# Tuning a minibinder against an Lrp/AsnC family regulator

The starting design is a 71-residue minibinder that lays its second strand alongside a strand of its target, an Lrp/AsnC family transcriptional regulator. The binder's second helix rests across that target strand and a neighboring target helix. All structures and binding effects described here are computed, not measured.

Target sequence: MTPDEKDREILTILREDARISAKALAARVGLARSSLRDRIARLEKSGIIRGYRADIADASNAAVACLLVKLKQTPSPQVIKRLERLPEVKRCLSLAGEIDLLIDIAAESLARLNQIRDEISHFPEVAETTTAVVLRQEI

Starting binder sequence: DKADEEIVQFLKDELKANFPDFDVKVLKIGGNLIVVSFKYIDPKDYDSDRDIELMEFAFEAYQSYIKRINQ

Folding the sequences together gives this model.
Amino acid sequence: MTPDEKDREILTILREDARISAKALAARVGLARSSLRDRIARLEKSGIIRGYRADIADASNAAVACLLVKLKQTPSPQVIKRLERLPEVKRCLSLAGEIDLLIDIAAESLARLNQIRDEISHFPEVAETTTAVVLRQEI
Amino acid sequence: DKADEEIVQFLKDELKANFPDFDVKVLKIGGNLIVVSFKYIDPKDYDSDRDIELMEFAFEAYQSYIKRINQ
Repeated sequence: MTPDEKDREILTILREDARISAKALAARVGLARSSLRDRIARLEKSGIIRGYRADIADASNAAVACLLVKLKQTPSPQVIKRLERLPEVKRCLSLAGEIDLLIDIAAESLARLNQIRDEISHFPEVAETTTAVVLRQEI
Repeated sequence: DKADEEIVQFLKDELKANFPDFDVKVLKIGGNLIVVSFKYIDPKDYDSDRDIELMEFAFEAYQSYIKRINQ
């Protein structure tokens, strides 16, 4: 399913304000409310809208790091499956070049952060890790 | 900013002196982030206790420096 121009307009607005009323959104994109409802339902069913989530601030004491990982072989889909089981892993990006993965980690403490880093370093698919721990807090 | 450059250089010096078994970099990213990047020079020296020592040392050195300059 490919979004048309109205679909893209809806998506742009929802990305900025997912709590916009159906009335206001329909008015902004120039659609009847029923047409808007049908388009949003289709976008949700097709997986173009993957869901709605709150953007919540991290705890003030969170320990944050990024791991730069070289893999023994690429692609290694088992590594992604292993990472999905770790709730402290917030994002994983596959990279082109010398580094194969960039892994964002947030944990409740340094000790927990190190446990996660150590576990990832021992994955059989991992050849090398570089850890970048964040020292400055924004507050 | 000058204070951030001083903190970065302080951390570089302290980490290189105390953790010569690691390739350590201290980076200022944007205006707000100070990051310590590390890996073993020889991967055979891997020891997770050593990794946590480095991270704890870096945090303690940073906090101590900040406390000192704010007095």

Binder Ile34, Val36 and Phe38 form backbone hydrogen bonds with target Leu135, Val133 and Thr131, respectively. Each mutant is made from, and compared with, the best design so far.

## 1. Tyr62Thr

Tyr62, in the binder's second helix, rests against target Leu135 and Arg136. Would Tyr62Thr be expected to bind any differently from the starting design?

Prediction: Yes, more weakly. No reliable bound arrangement emerges, so the new contacts are unknown. Threonine may be too short to replace the ring's packing.

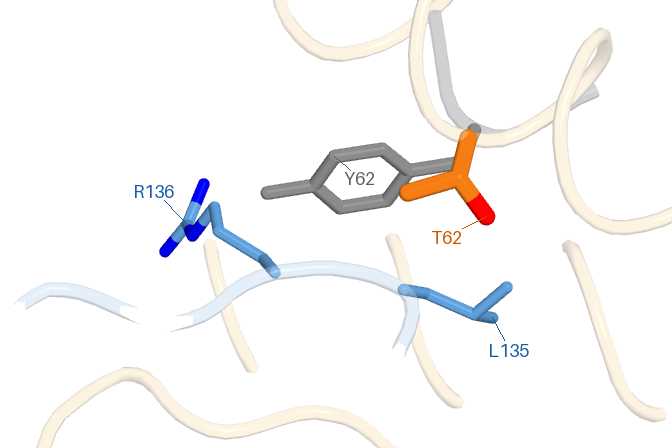
Tyr62Thr beside target Leu135 and Arg136, with the old side chain gray, the new one orange and target residues blue. Throughout, dashed lines are the polar contacts of just the one model drawn; the text counts only contacts that most of the models share.

## 2. Val35Ala + Val36Phe + Tyr62Phe

On the binder's pairing strand, Val35 touches target Ala132 and Val134, while Val36 shares target Leu135 with the helix residue Tyr62. Claim: Val35Ala + Val36Phe + Tyr62Phe makes a better predicted binder. Agree or disagree?

Prediction: Disagree; it binds worse, and its placement is uncertain. Lost packing at 35 or crowding at 36 could contribute, but the mutations cannot be judged separately.

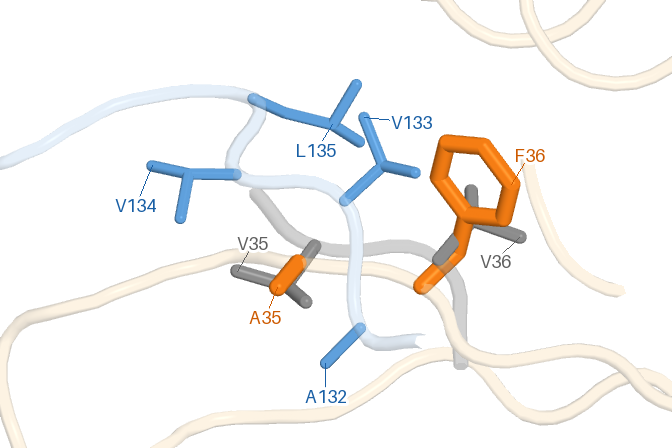
Val35Ala and Val36Phe with target Ala132, Val133, Val134 and Leu135.

## 3. Phe59Tyr

Binder Phe59 reaches from the second helix to target Leu110, Val133 and Leu135. True or false: with Phe59Tyr, the modelled binder no longer binds as well.

Prediction: True, it binds less well. The complex cannot be modelled with certainty, but a hydroxyl is plausibly costly to bury in such a hydrophobic patch.

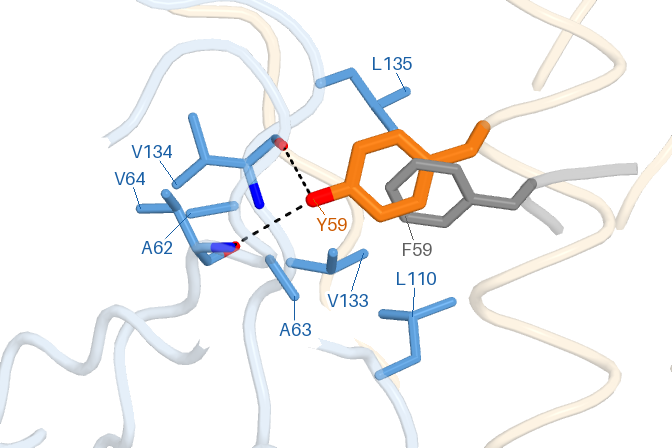
Phe59Tyr among target residues including Leu110, Val133 and Leu135.

## 4. Leu11Phe + Val36Phe

Leu11, in the binder's first helix, only grazes target Leu135, against which binder Val36 packs. True or false: Leu11Phe + Val36Phe would boost predicted affinity.

Prediction: False; affinity falls sharply, with no dependable binding geometry. Two added rings may crowd this region or disturb the binder's own fold.

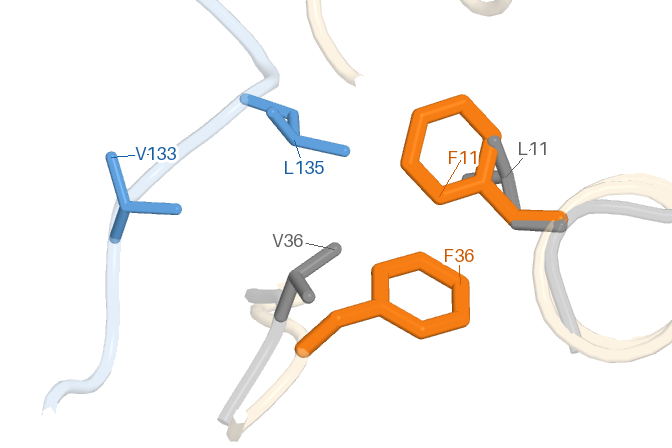
Leu11Phe + Val36Phe overlaid on the earlier design's pose, near target Val133 and Leu135.

## 5. Ile52Phe + Met55Gln

In the binder's second helix, Ile52 touches target Ala111 and Asn114, and Met55 touches target Leu110, Asn114 and Val133. What would you expect Ile52Phe + Met55Gln to do to binding strength, if anything?

Prediction: Probably weaken it. Where this mutant sits is unclear. Either a bulky ring against the target helix or a polar amide on hydrophobic surface could be responsible.

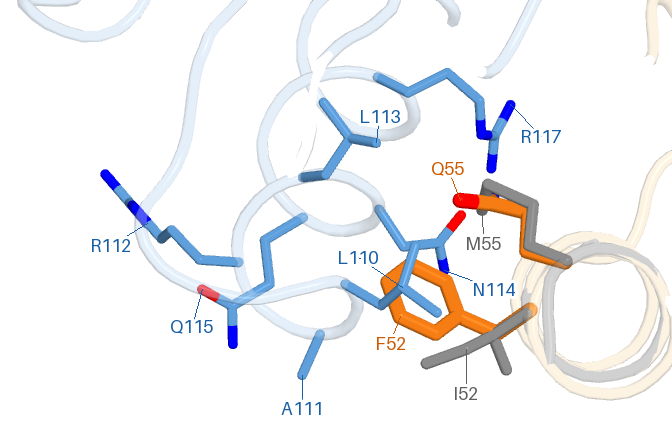
Ile52Phe + Met55Gln overlaid on the earlier design's pose, near target Leu110, Ala111 and Asn114.

## 6. Asp51Met

Asp51, in the binder's second helix, lies against target Arg117 and forms a salt bridge with it. Would Asp51Met change predicted binding relative to the starting design, still the best so far?

Prediction: Yes, it binds far more strongly. Met51 contacts Arg117 without the salt bridge, and binder Ile52 now also reaches target Leu110. Methionine may suit the arginine's hydrocarbon stem while avoiding the cost of stripping water from a carboxylate. Asp51Met is carried forward.

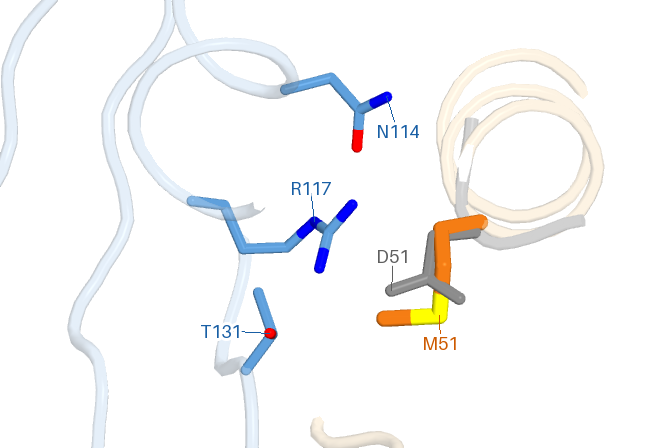
Asp51Met with target Asn114, Arg117 and Thr131.

## 7. Tyr62Asp

Binder Tyr62 still covers target Leu135 and Arg136. Claim: adding Tyr62Asp gives a better predicted binder than Asp51Met alone. Agree or disagree?

Prediction: Disagree; it binds worse. Asp62 only brushes those residues, and binder Ser48 loses a hydrogen bond to target Arg117. The ring's packing seems to be given up with nothing in return.

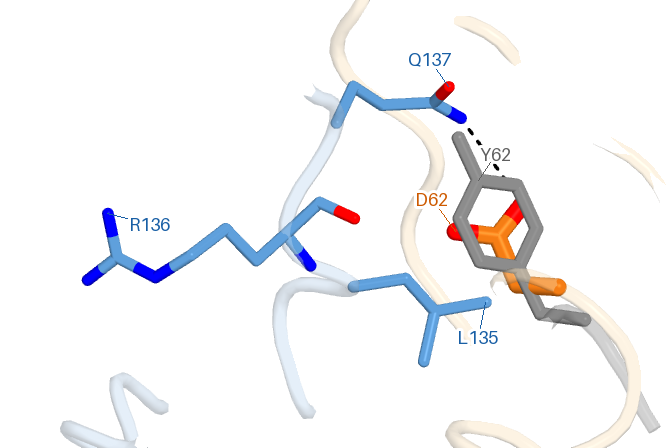
Tyr62Asp with target Leu135, Arg136 and Gln137.

## 8. Ile34Leu + Tyr62Glu

Binder Ile34 pairs its backbone with target Leu135 and Arg136 and, like Tyr62, packs against both. True or false: with Ile34Leu + Tyr62Glu, computed binding no longer matches the best design so far.

Prediction: True, it binds less well. Leu34 keeps the same contacts, while Glu62 touches Leu135 and forms a salt bridge with Arg136. Binder Leu33 gains contact with target Val134, but binder Asp4 loses its bridge to Arg136. Exchanging one bridge for another may not repay the missing ring.

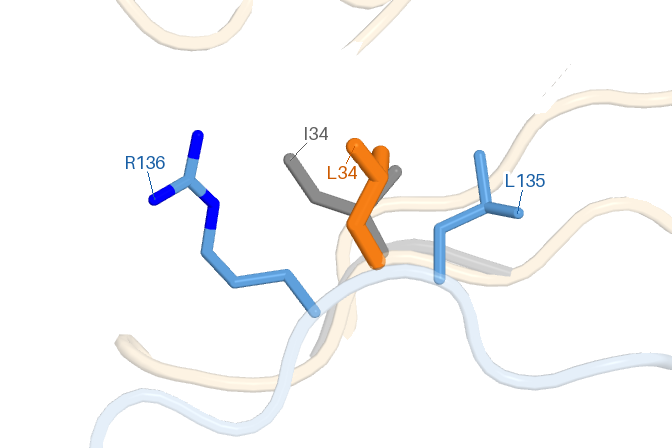
Ile34Leu with target Leu135 and Arg136.

## 9. Val36Thr + Phe38His

Besides pairing the strands, binder Val36 and Phe38 lean on target Leu135 and Thr131, respectively. True or false: Val36Thr + Phe38His would raise computed affinity.

Prediction: False; affinity drops steeply, and no trustworthy complex emerges. Both replacements are roughly similar in shape but more polar, suggesting that this face of the strand needs to stay hydrophobic.

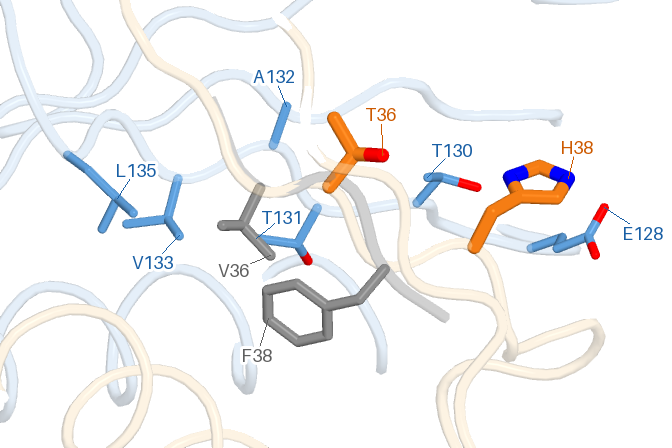
Val36Thr + Phe38His overlaid on the earlier design's pose, near target Thr131, Val133 and Leu135.

## 10. Ser37Ala + Glu56Met

Ser37 on the binder's strand skims target Thr130, Thr131 and Ala132, while Glu56 on its second helix contacts target Leu110. What effect on binding, if any, would you expect from Ser37Ala + Glu56Met?

Prediction: Probably a large weakening. The mutant cannot be placed reliably, and the old contacts do not explain so great a loss.

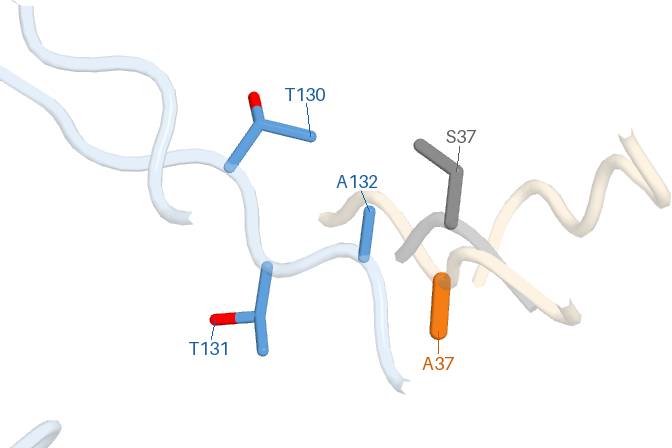
Ser37Ala overlaid on the earlier design's pose, near target Thr130, Thr131 and Ala132.

## 11. Tyr46Trp

Tyr46, in a binder loop, hydrogen-bonds to target Arg117, Asp118 and Ser121 and rests on His122. Would Tyr46Trp be expected to bind any differently from the best design so far?

Prediction: No, essentially no differently. Trp46 loses those bonds but lies against Asp118 and His122, and binder Ser48 shifts a hydrogen bond from Arg117 to Asp118. The broader ring may offset the lost bonds. Tyr46 stays.

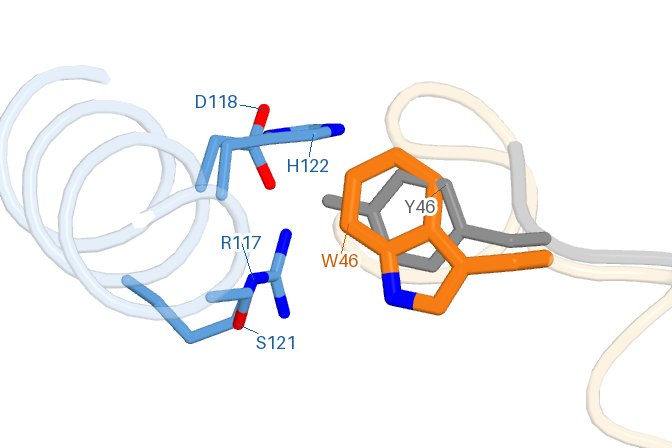
Tyr46Trp with target Arg117, Asp118, Ser121 and His122.

## 12. Val36Leu

Binder Val36 bonds to the backbone of target Val133 and touches Leu135. Claim: Val36Leu is a better predicted binder than the best design so far. Agree or disagree?

Prediction: Disagree; it binds far worse, with no well-defined position on the target. Leucine is also hydrophobic, so valine's compact, strand-favoring shape probably matters. The losses in mutants carrying phenylalanine or threonine here fit a need for a small, nonpolar side chain.

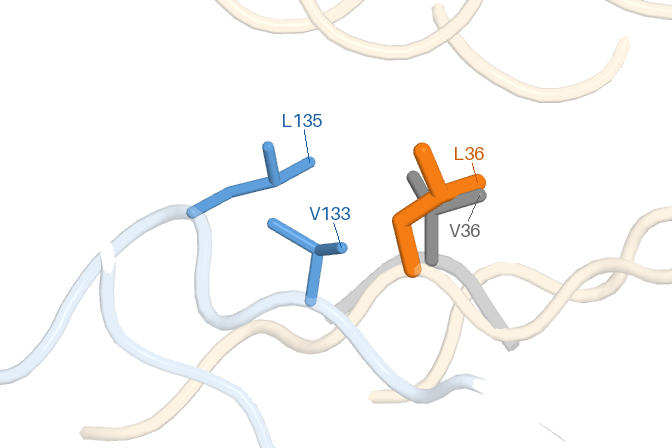
Val36Leu with target Val133 and Leu135.

## 13. Leu33Ile + Ile34Leu + Tyr62Asp

Leu33 on the binder's strand touches target Gln137, while binder Ile34 and Tyr62 meet target Leu135 and Arg136. True or false: with Leu33Ile + Ile34Leu + Tyr62Asp, the modelled binder no longer binds as well.

Prediction: False; it binds better now. Ile33 makes only glancing contacts, Leu34 preserves the pairing, and Asp62 forms a salt bridge with Arg136 as binder Asp4 loses its own. Binder Asn32 gains a backbone hydrogen bond with target Glu138, and binder Ile66 settles against Arg136.

Since Tyr62Asp alone is unfavorable, the strand mutations may adjust the fit so that aspartate can engage. All three are carried forward.

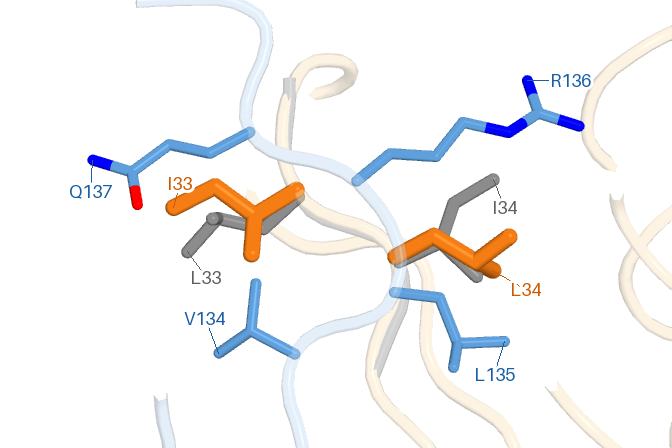
Leu33Ile and Ile34Leu with target Val134, Leu135, Arg136 and Gln137.

## 14. Asn32Lys + Ile52Leu

Binder Asn32 extends the backbone pairing to Glu138 in the target's tail, and binder Ile52 contacts target Leu110, Ala111 and Asn114. True or false: Asn32Lys + Ile52Leu would boost predicted affinity.

Prediction: True, affinity goes up. Lys32 keeps the backbone bond and adds packing against target Glu138 and Ile139, while Leu52 retains the same partners. A long, positive side chain may suit the acidic tail, though neither mutation is tested alone. Both are kept.

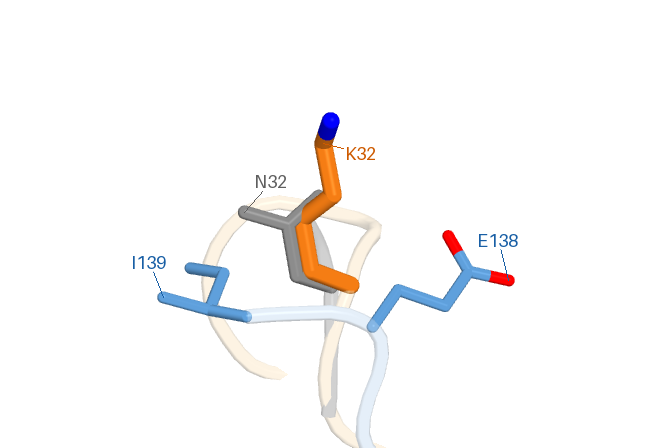
Asn32Lys with target Glu138 and Ile139.

## 15. Lys32Leu + Leu34Tyr

Binder Lys32 lies along target Glu138 and Ile139, and binder Leu34 along target Leu135 and Arg136. How would you expect Lys32Leu + Leu34Tyr to affect binding, if at all?

Prediction: Probably weaken it. The backbone bonds survive, but Leu32 no longer packs against Glu138, nor Tyr34 against Leu135. These losses seem to outweigh a new contact between binder Ile33 and target Gln137, and the separation of binder Lys28 from the like-charged Arg136.

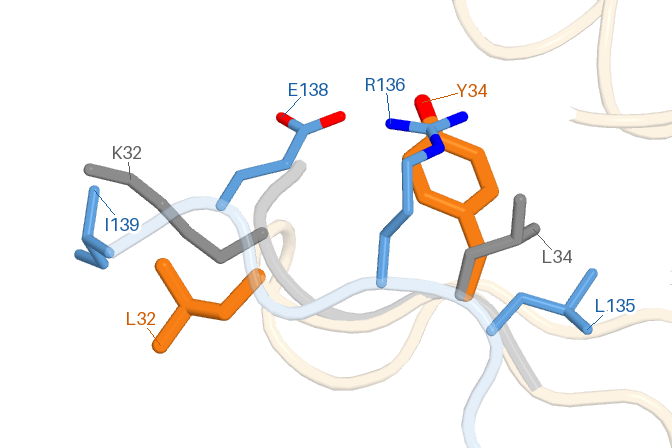
Lys32Leu + Leu34Tyr with target Leu135, Arg136, Glu138 and Ile139.

## 16. Ala58Gly

Ala58, in the binder's second helix, sets its methyl group against target Leu135. Would Ala58Gly alter computed binding?

Prediction: No, it is essentially unchanged. Gly58 hardly reaches Leu135, while binder Tyr46 gains a hydrogen bond to target Ser121. The methyl contact may be minor, or its loss compensated. Ala58 stays.

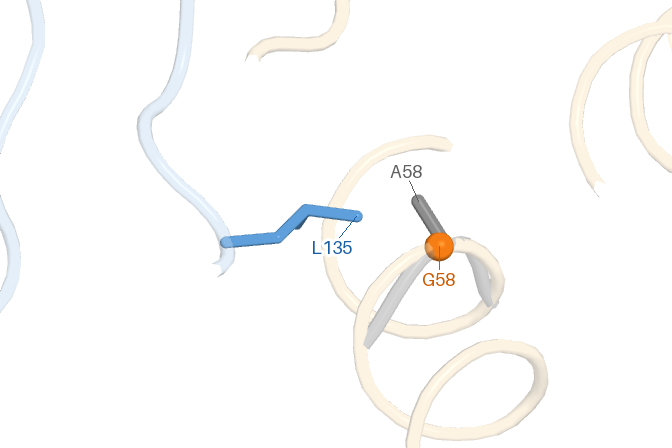
Ala58Gly beside target Leu135.

## 17. Ser37Thr + Tyr46Arg

Binder Ser37 touches target Ala132, while binder Tyr46 hydrogen-bonds to target Arg117 and Asp118 and leans on His122. Claim: Ser37Thr + Tyr46Arg is a better predicted binder than the best design so far. Agree or disagree?

Prediction: Disagree; it's about equal. Thr37 still meets Ala132, and Arg46 keeps the His122 contact while bonding instead to the backbone of target Ser121. One polar arrangement apparently substitutes for another. Neither mutation is kept.

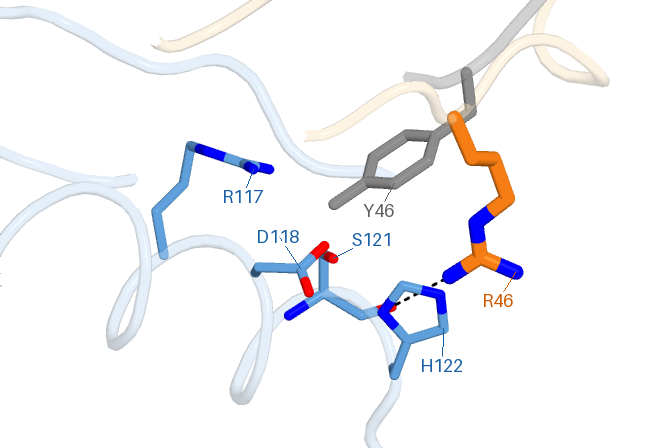
Tyr46Arg with target Arg117, Asp118, Ser121 and His122.

## What does this target want from a binder?

The best design overall is mutant 14, carrying Asn32Lys + Leu33Ile + Ile34Leu + Asp51Met + Ile52Leu + Tyr62Asp. It is predicted to bind far better than the starting design, with a well-defined interface.

Final binder sequence: DKADEEIVQFLKDELKANFPDFDVKVLKIGGKILVVSFKYIDPKDYDSDRMLELMEFAFEADQSYIKRINQ

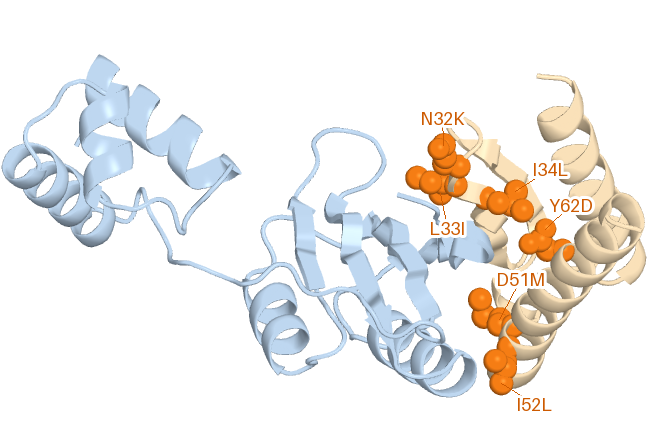
The final complex, with the target pale blue, the binder pale orange and side chains that differ from the start as orange spheres.

The predictions favor a binder strand whose positions 32, 34, 36 and 38 pair with the target backbone from Glu138 back to Thr131. Its preferred side chains are aliphatic at 34, compact valine at 36 and phenylalanine at 38. Alongside it, binder Met55 and Phe59 cover the hydrophobic patch of target Leu110, Val133 and Leu135.

The clearest single predicted gain is methionine in place of aspartate at binder position 51, against target Arg117. Binder Lys32 is favored together with Leu52, and Asp62, facing target Arg136, only in company with Ile33 and Leu34. Without that pair, designs that keep Tyr62 fare better. Binder position 46 tolerates other large side chains that reach target His122, and position 58 accepts alanine or glycine.

The predictions argue against enlarging binder Val36 or adding a hydroxyl to Phe59. Less directly, combined mutants warn against polar residues at 36, 38 and 55, tyrosine at 34, and Ser37Ala + Glu56Met. Overall, they favor preserving strand pairing and close nonpolar packing over pursuing a salt bridge for its own sake.